# Fitting an antibody to a bacterial excisionase family protein

Charged side chains, exposed backbone and nonpolar groups share this site on a bacterial excisionase family DNA binding protein. An antibody covering it displaces water from all three, and must offer each a suitable partner in return. Everything here, structures and outcomes alike, is computed rather than measured in an assay.

The target: MSDELEVEPPQPVVNETPYAFSIENAALYTGSSVWEIRDALRRGDLTPSYRGTKIRIKRSELEAWVDAMPNERL

The starting antibody Fv: VH: QVQLQQSGGGSVKPGGSLKLSCSASGFSIRGFNMSWVRQTPEKRLEWVASMFVDGDPDYPDTVKGRFTISRDTVKNIVYLQMSSLRSEDTAMYYCVRILTGSRYWGQGTTVTVSS VL: DVLLTQTPLSLPVSLGEQASISCRSSQSLLLSNGDQSLEWYLQKPGQSPKLLIYKASKRASGVPDRFSGSGSGTDFTLKISRVEAEDLGIYYCFQHYKPPYTFGGGTKLEIK

Here is the predicted structure of the unmutated complex.
């Protein structure tokens, strides 16, 4: 019963950073919260791309956004 | 070339309705936060609606429940449906594309609400 | 709600003089990421408003370097180092910190 149901295939080892990220993966990639990514989108600090109806964020956009963060504590 | 062409304004009596249109060319509205901002006859500027890239709208309490922002991403048009209009809604209404460091404003559409 | 108070309401200047316009916020506009969520706009007669300064101090594209913004938290200033005739109009500050997003009441820059 359960044995045949739970065999997962091995996941491929991904050695390359994706060109674009979901909101959730953008948060993981940058060490940000999902809320922070959504807030940046709503302010226009991040520009989305789309796959179908789903929001994607290009890596170049996301890295530029991270690079603009302050270097010192406020 | 980026353009925001507005239409749908006019004169109505209190309690009336109007639907403003903002037709975009040179870019897809789907990828941008879009807002409506109005300017009163006294030259005060007021934010009245936003449609965010995630598809959510937002409004100040002064228009919430009476105004609805919507968009047609196929026709590339942003709308402002205005209902239960009051004399204080008399203003020039601007459609605005929002991006950090950039604001692109439409030409404005006049709405007059008077007896 | 965030209230923005601009001073002065009217600012007569001579061409070539410096102009300074103040915007005071009823609460801090500092976002958690360190940005000051304050913008400055100029509306020339017969035109829609145009963005001059965003994030309190950054000039928008095409804005001459005689325009500068400064300040933090609740107190913000727009300076024009040498006023030119094309700078005449109404200046507004705007907060994009939290809804409802609000504008200041405006400062009219006019020639003496």
């Amino acid at each position: 019963m359960s044995d045949e149901l739970e065999v997962e295939p091995p996941q491929p080892v991904v050695n390359e950073t994706p060109y674009a990220f979901s909101i959730e993966n953008a948060a993981l990639y940058t060490g940000s919260s999902v809320w922070e990514i959504r807030d940046a989108l709503r302010r226009g600090d991040l520009t989305p791309s789309y796959r179908g109806t789903k929001i994607r964020i290009k890596r170049s956009e996301l890295e530029a956004w991270v690079d603009a963060m302050p270097n010192e504590r406020l | 070339q980026v353009q925001l062409q507005q239409s749908g304004g006019g004169s109505v009596k209190p309690g009336g309705s109007l639907k403003l249109s903002c037709s975009a060319s040179g870019f897809s509205i789907r990828g941008f936060n879009m807002s409506w901002v109005r300017q009163t006859p006294e030259k005060r500027l007021e934010w009245v609606a936003s449609m965010f890239v995630d598809g959510d709208p937002d409004y100040p309490d002064t228009v919430k429940g009476r105004f609805t922002i919507s968009r047609d991403t196929v026709k590339n048009i942003v709308y402002l449906q205005m209902s239960s209009l009051r004399s204080e809604d008399t203003a020039m209404y601007y459609c605005v594309r929002i991006l950090t460091g950039s604001r692109y404003w439409g030409q404005g559409t006049t709405v007059t609400v008077s007896s | 709600d965030v209230l923005l108070t601009q001073t002065p309401l009217s600012l007569p200047v001579s061409l070539g003089e410096q102009a300074s316009i103040s915007c005071r916020s009823s609460q801090s506009l500092l976002l958690s990421n360190g940005d000051q969520s304050l913008e400055w706009y100029l509306q020339k007669p017969g035109q829609s408003p145009k963005l001059l300064i965003y994030k309190a101090s950054k000039r928008a594209s095409g804005v001459p370097d005689r325009f500068s913004g400064s300040g933090s938290g609740t107190d913000f200033t727009l300076k024009i180092s040498r006023v030119e005739a094309e700078d005449l109009g109404i200046y507004y500050c705007f907060q994009h910190y939290k809804p409802p997003y609000t504008f200041g009441g405006g400062t009219k820059l006019e020639i003496k």

Numbering runs sequentially along each chain. Antibody residues are labelled heavy-chain or light-chain, and all others belong to the target. Each candidate is compared with the baseline, the best design so far.

## Heavy-chain arginine 30 to tyrosine; light-chain tyrosine 97 to alanine

Predicted affinity decreases, and the starting design remains the baseline. Heavy-chain Arg30 normally rests against target Tyr50 and hydrogen-bonds to it and to Gly52, while the light-chain Tyr97 backbone bonds to Arg43. The candidate has no reliable pose, so their replacements' contacts are unknown.

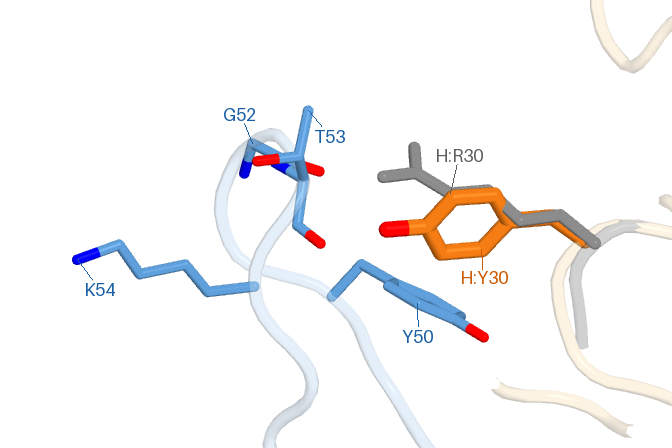
Heavy-chain arginine 30 to tyrosine, overlaid on the baseline pose near Tyr50 and Gly52, with the old side chain gray, the new orange and target residues blue. These views use one predicted model apiece and draw its polar contacts as dashes; the text follows the consensus of the predictions, so the two can differ.

## Heavy-chain arginine 30 to glycine and glycine 31 to lysine; light-chain leucine 30 to phenylalanine and tyrosine 97 to phenylalanine

Predicted binding is about the same, so the baseline stays. Heavy-chain Gly30 keeps only the backbone bond to Tyr50, but heavy-chain Lys31 now lies against that ring, perhaps compensating. Light-chain Phe30 presses closer to Leu74, and light-chain Phe97 retains the backbone bond to Arg43, which needs no hydroxyl.

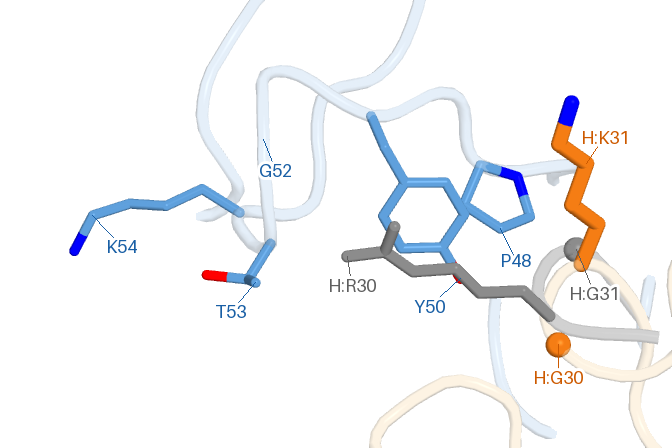
Heavy-chain arginine 30 to glycine and glycine 31 to lysine, beside Pro48 and Tyr50.

## Heavy-chain aspartate 54 to arginine; light-chain histidine 96 to glycine

This pair weakens predicted binding and is dropped. No dependable pose emerges. Heavy-chain Asp54 had a salt bridge with Arg42, so reversing its charge plausibly causes repulsion, though the light-chain swap also alters a backbone partner of Arg43.

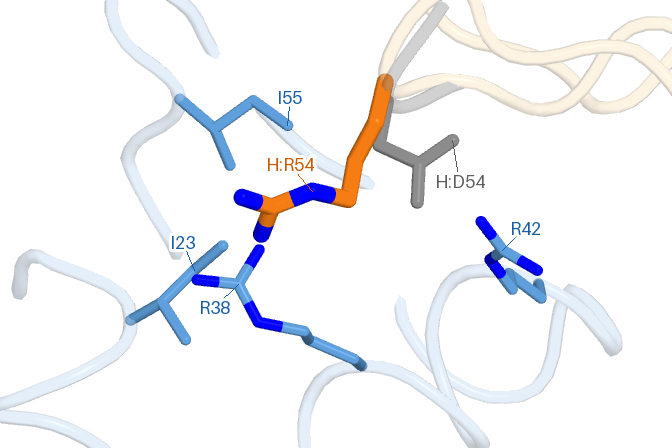
Heavy-chain aspartate 54 to arginine, overlaid on the baseline pose near Arg38 and Arg42.

## Heavy-chain arginine 30 to glutamine and phenylalanine 52 to tyrosine; light-chain leucine 31 to glutamate and tyrosine 97 to histidine

Predicted affinity decreases, and none of these is kept. The original residues touch Tyr50, Arg42 and Arg43, with light-chain Leu31 giving Arg43 a nonpolar neighbour. An uncertain pose leaves the cause unresolved.

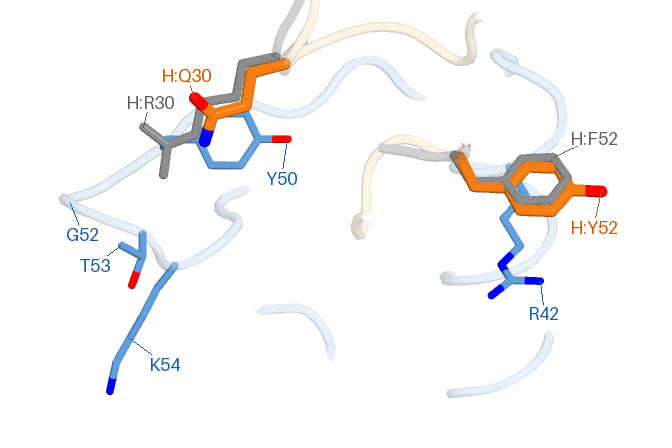
Heavy-chain arginine 30 to glutamine and phenylalanine 52 to tyrosine, overlaid on the baseline pose near Tyr50 and Arg42.

## Heavy-chain glycine 31 to alanine and phenylalanine 52 to leucine; light-chain tyrosine 97 to glutamate

The baseline holds, as predicted binding is weaker. Two aromatic residues disappear: heavy-chain Phe52 against Arg42, and light-chain Tyr97 beside Arg43. Rings make good arginine partners, but without a trustworthy pose that explanation is tentative.

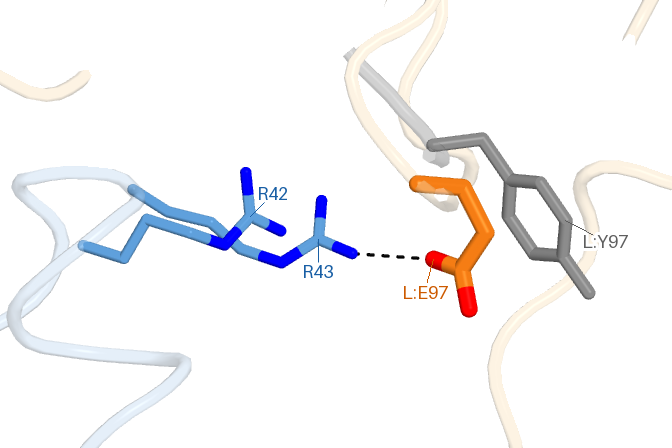
Light-chain tyrosine 97 to glutamate, near Arg42 and Arg43.

## Heavy-chain arginine 30 to serine; light-chain leucine 31 to arginine, glycine 34 to glutamate and lysine 55 to arginine

Predicted affinity decreases, and the candidate is set aside. Its placement is unclear. Light-chain Arg31 may put positive charge against Arg43, and light-chain Lys55, the salt-bridge partner of Asp45, changes too.

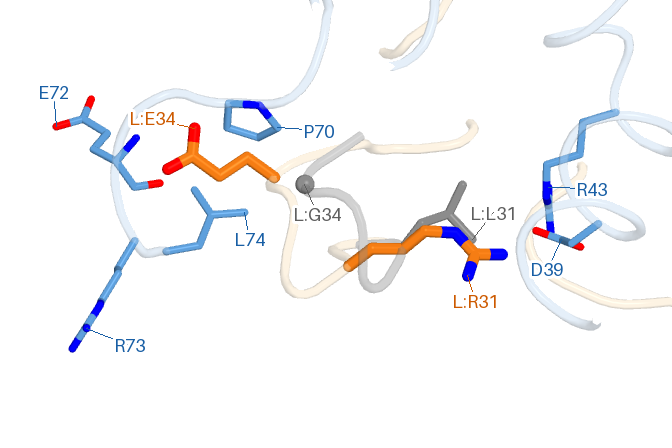
Light-chain leucine 31 to arginine and glycine 34 to glutamate, overlaid on the baseline pose near Arg43, Pro70 and Leu74.

## Heavy-chain aspartate 54 to asparagine, aspartate 56 to glutamate, isoleucine 98 to arginine and leucine 99 to serine

These swaps give weaker predicted binding and go no further. The pose is unresolved, but both aspartates that paired with Arg42 are altered, and an arginine arrives near Arg43. A poorer charge match is a reasonable guess.

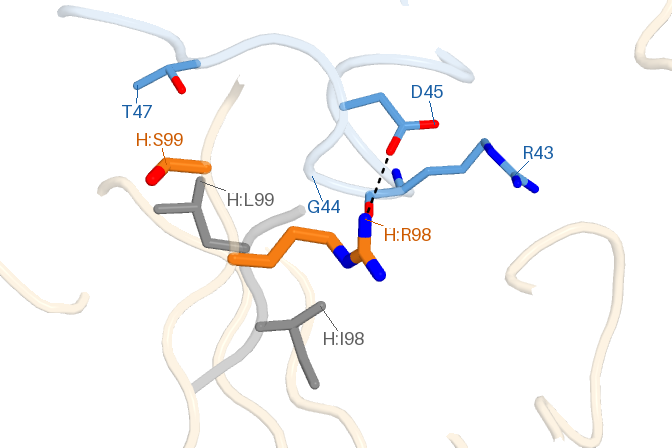
Heavy-chain isoleucine 98 to arginine and leucine 99 to serine, near Arg43, Gly44 and Thr47.

## Heavy-chain leucine 99 to lysine and threonine 100 to glutamate

Predicted affinity is essentially unchanged, as is the baseline. Heavy-chain Lys99 only grazes Gly44. Heavy-chain Glu100 keeps the backbone bond to Gly44 but trades threonine's other hydrogen bonds for packing against the like-charged Asp45. The contacts do not explain why this is tolerated.

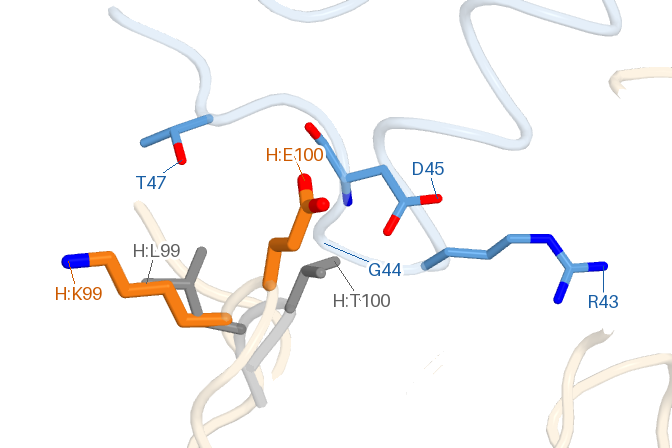
Heavy-chain leucine 99 to lysine and threonine 100 to glutamate, beside Gly44 and Asp45.

## Heavy-chain glycine 31 to asparagine; light-chain aspartate 35 to phenylalanine

Predicted affinity increases greatly, and this candidate becomes the baseline. Light-chain Asp35 sat close to the equally negative Asp45. Phenylalanine removes that charge and settles against Trp65, Ala68, Met69 and Pro70, covering a nonpolar patch.

Nearby, light-chain Asn33 now meets Met69, and heavy-chain Phe32 meets Thr47. Heavy-chain Asn31 merely brushes the target, so the phenylalanine is the likelier contributor, although neither swap is tested alone.

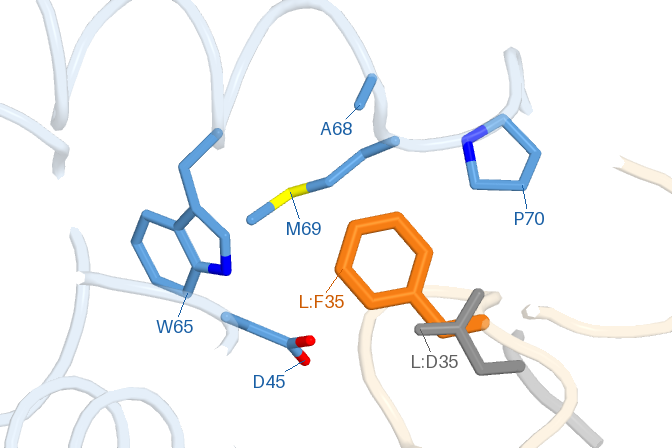
Light-chain aspartate 35 to phenylalanine, among Asp45, Trp65, Ala68, Met69 and Pro70.

## Light-chain leucine 31 to glutamate, asparagine 33 to leucine, glycine 34 to isoleucine and histidine 96 to glutamate

Predicted binding is far weaker, so the baseline stands. Both residues lying against Arg43 become acids, and the loop beside Met69 and Pro70 gains bulk. No credible pose shows which matters, but simply adding opposite charge is not enough here.

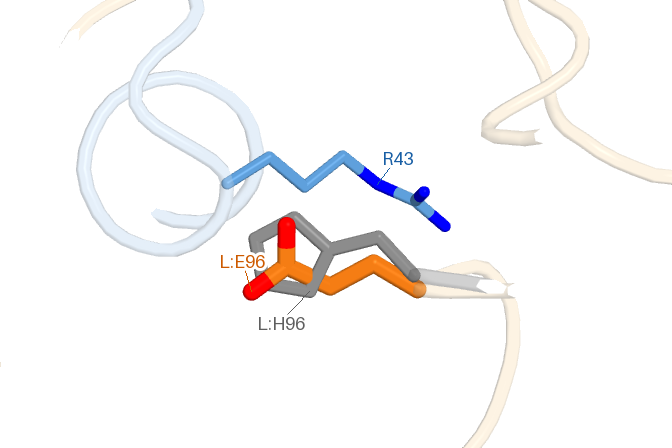
Light-chain histidine 96 to glutamate, beside Arg43.

## Heavy-chain phenylalanine 52 to tyrosine and valine 53 to proline; light-chain histidine 96 to aspartate

Predicted affinity holds steady, and the swaps are not adopted. Heavy-chain Tyr52 still covers Arg42, and light-chain Asp96 gains a salt bridge with Arg43. Heavy-chain Pro53 and Asn33 both lose contact with Leu41, however, possibly offsetting that gain.

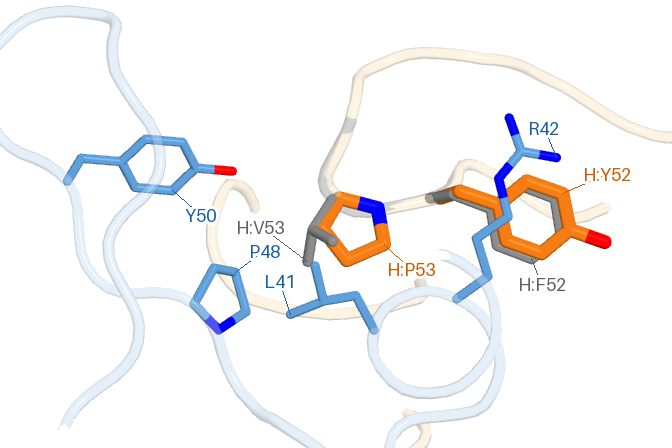
Heavy-chain phenylalanine 52 to tyrosine and valine 53 to proline, near Leu41, Arg42, Pro48 and Tyr50.

## Heavy-chain arginine 30 to glycine, phenylalanine 32 to tryptophan and aspartate 56 to glutamate; light-chain asparagine 33 to aspartate

With weaker predicted binding, this candidate is discarded. Heavy-chain Gly30 scarcely reaches Tyr50, heavy-chain Trp32 stays on Thr47, and light-chain Asp33 brings charge against Trp65 and Met69. Heavy-chain Glu56 fails to keep the salt bridge with Arg42, suggesting that length matters alongside charge. Light-chain Lys55 also loses its bridge to Asp45.

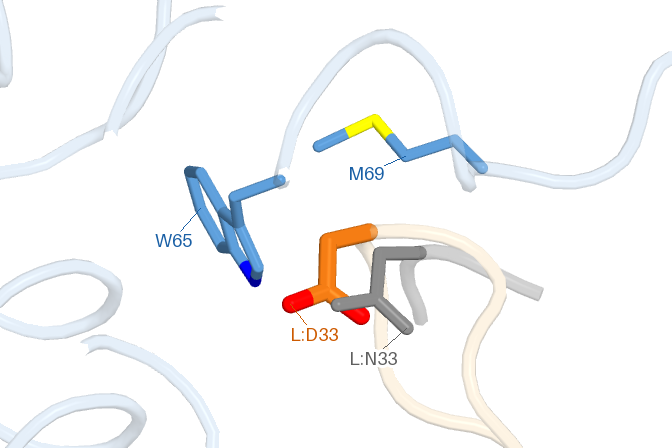
Light-chain asparagine 33 to aspartate, against Trp65 and Met69.

## Heavy-chain asparagine 31 to serine; light-chain phenylalanine 35 to tyrosine

Predicted affinity decreases, leaving the baseline in place. Heavy-chain Ser31 is as peripheral as its predecessor. Light-chain Tyr35 keeps only Ala68 of the nonpolar patch, and the light-chain Lys55 bridge to Asp45 disappears. The added hydroxyl probably fits this surface poorly.

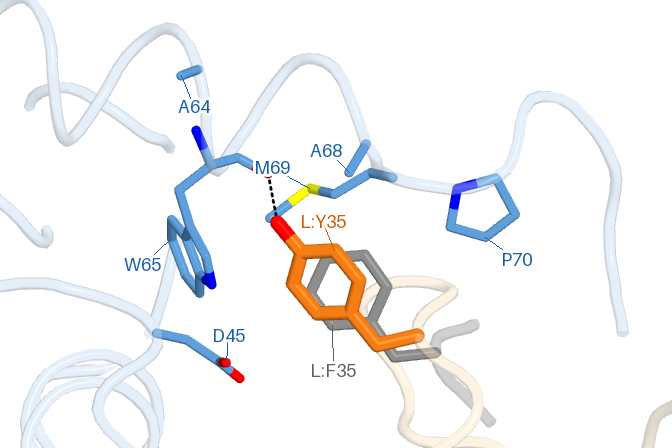
Light-chain phenylalanine 35 to tyrosine, near Trp65, Ala68, Met69 and Pro70.

## Heavy-chain asparagine 31 to aspartate, phenylalanine 52 to tyrosine and threonine 100 to serine; light-chain lysine 55 to phenylalanine

Predicted binding is weaker, and nothing carries forward. Light-chain Phe55 touches Asp45 and Ala68 but cannot replace lysine's salt bridge. Heavy-chain Ser100 loses the backbone bond to Gly44 while gaining one to Thr47. These losses may outweigh the new packing of heavy-chain Asp31 on Tyr50.

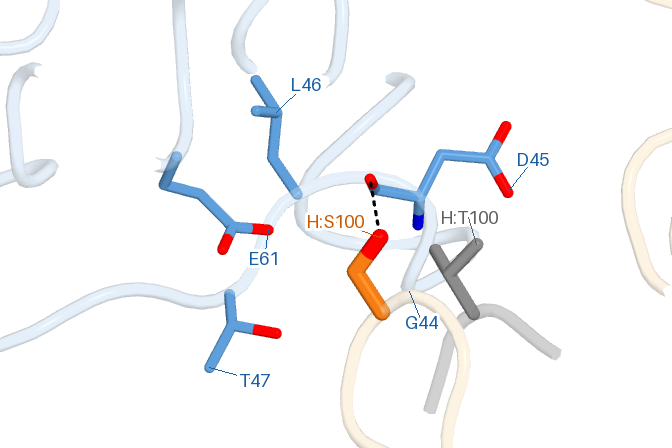
Heavy-chain threonine 100 to serine, near Gly44, Asp45 and Thr47.

## Heavy-chain phenylalanine 52 to tyrosine, leucine 99 to lysine and threonine 100 to serine

Predicted affinity increases, and all three swaps enter the baseline. Heavy-chain Tyr52 preserves the ring against Arg42, and heavy-chain Lys99 only skims Gly44 and Thr47. Heavy-chain Ser100 keeps the Gly44 backbone bond and nestles against Asp45, though threonine's other hydrogen bonds are gone. The contacts offer no clear reason for the gain.

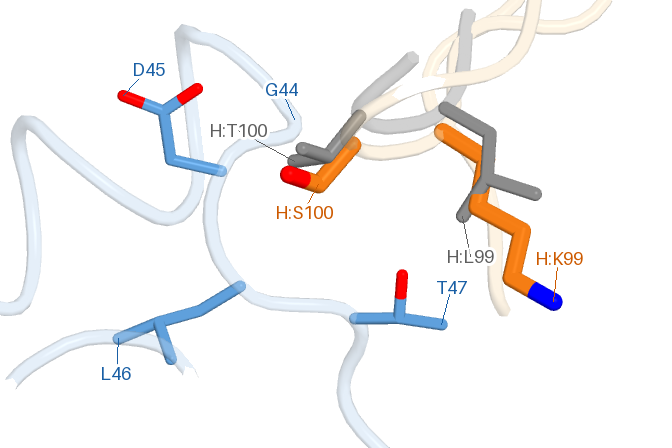
Heavy-chain leucine 99 to lysine and threonine 100 to serine, near Gly44, Asp45 and Thr47.

## Heavy-chain asparagine 33 to serine, valine 53 to proline and arginine 103 to threonine; light-chain asparagine 33 to threonine

Stronger predicted binding makes this the new baseline. Heavy-chain Ser33 keeps just the hydrogen bond to the Arg42 backbone, and heavy-chain Pro53 shifts from Leu41 and Pro48 onto Arg42. Light-chain Thr33 reaches Trp65 as well as Met69, while heavy-chain position 103 still makes no lasting contact.

The heavy-chain CDR3 loop also engages more closely: its Ile98 meets target Arg43, and its Lys99 and Ser100 hydrogen-bond to target Thr47 and Asp45. This suggests a better collective fit.

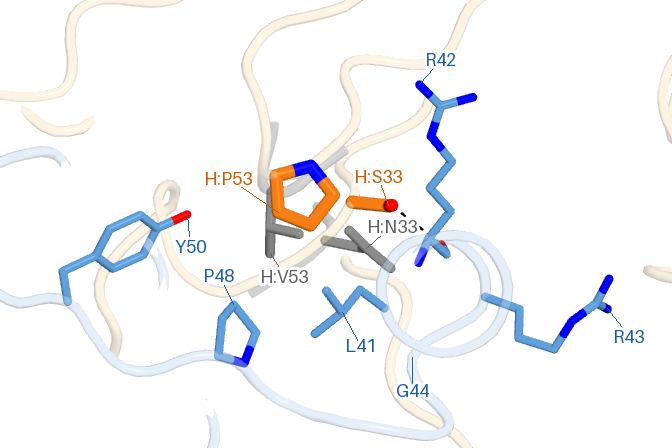
Heavy-chain asparagine 33 to serine and valine 53 to proline, around Leu41, Arg42 and Tyr50.

## Heavy-chain arginine 30 to lysine, aspartate 54 to isoleucine and serine 100 to glutamate; light-chain threonine 33 to proline

Predicted affinity decreases sharply, and the baseline is retained. Arg42 loses its salt bridges to both heavy-chain positions 54 and 56. Heavy-chain Glu100 replaces a hydrogen bond to Asp45 with like charge, heavy-chain Lys30 misses Gly52, and light-chain Pro33 keeps threonine's packing. Since glutamate was tolerated earlier, the lost bridges are the stronger suspect.

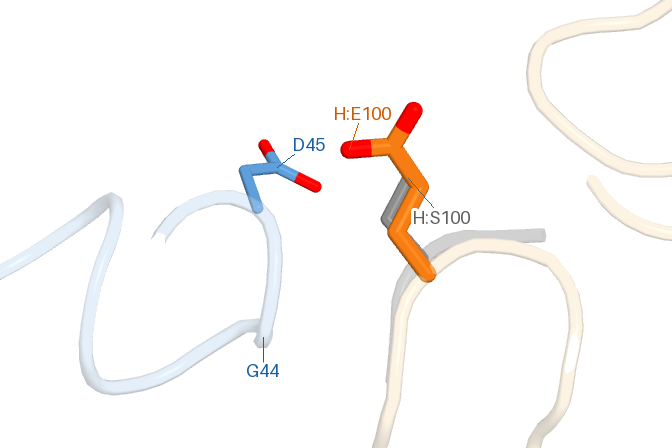
Heavy-chain serine 100 to glutamate, beside Gly44 and Asp45.

## Heavy-chain asparagine 31 to methionine; light-chain histidine 96 to tyrosine

Predicted binding is comparable, so neither swap is kept. Heavy-chain Met31 gains packing on Thr47, and light-chain Tyr96 reproduces histidine's contacts with Arg43. That arginine loses heavy-chain Ile98 and light-chain Ser37 as partners, perhaps cancelling the benefit.

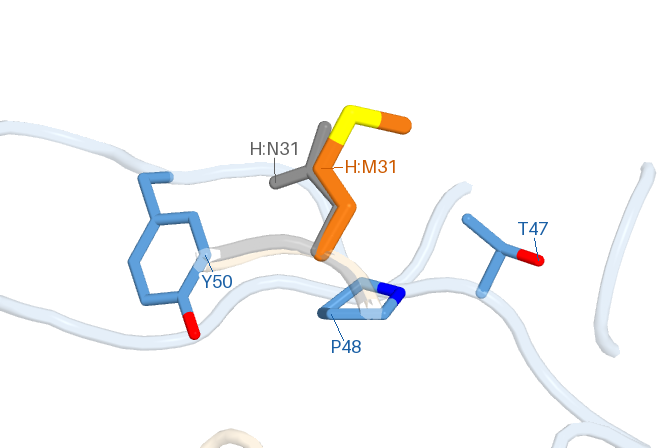
Heavy-chain asparagine 31 to methionine, near Thr47, Pro48 and Tyr50.

## What the predictions favor

The best design is the baseline that introduced heavy-chain Ser33 and Pro53, and its predicted binding is far stronger than the starting antibody's.

Its sequence: VH: QVQLQQSGGGSVKPGGSLKLSCSASGFSIRNFSMSWVRQTPEKRLEWVASMYPDGDPDYPDTVKGRFTISRDTVKNIVYLQMSSLRSEDTAMYYCVRIKSGSTYWGQGTTVTVSS VL: DVLLTQTPLSLPVSLGEQASISCRSSQSLLLSTGFQSLEWYLQKPGQSPKLLIYKASKRASGVPDRFSGSGSGTDFTLKISRVEAEDLGIYYCFQHYKPPYTFGGGTKLEIK

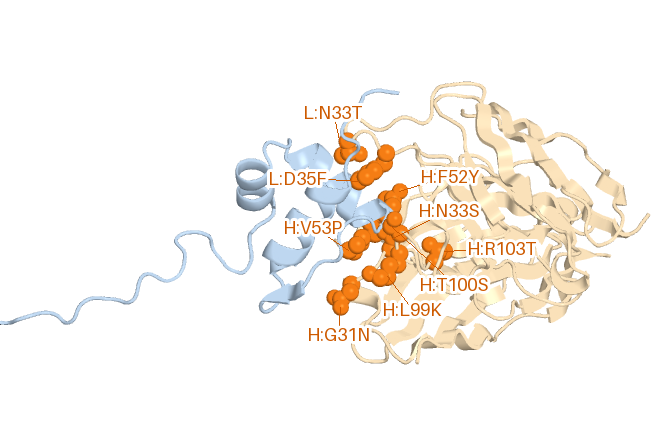
The final complex, with the target pale blue, the antibody pale orange and side chains differing from the start as orange spheres.

At Arg42, the predictions favor aspartates at heavy-chain 54 and 56 and an aromatic ring at heavy-chain 52. Arg43 takes nonpolar packing from light-chain Leu31 and heavy-chain Ile98, plus backbone bonds from light-chain 96, which tolerates varied side chains, and 97, where phenylalanine or tyrosine serves.

The Trp65, Ala68, Met69 and Pro70 patch suits phenylalanine at light-chain 35, with a small uncharged neighbour at light-chain 33. Around Gly44, Asp45 and Thr47, the favored partners are lysine at light-chain 55 and heavy-chain 99, and a small hydroxyl side chain at heavy-chain 100. Heavy-chain Arg30 covers Tyr50, though a neighbour can apparently stand in.

Although these lessons come from combined swaps, the predictions argue against disturbing the aspartates facing Arg42, placing positive charge beside either target arginine, breaking the salt bridge to Asp45, or putting an acid or hydroxyl at light-chain 35.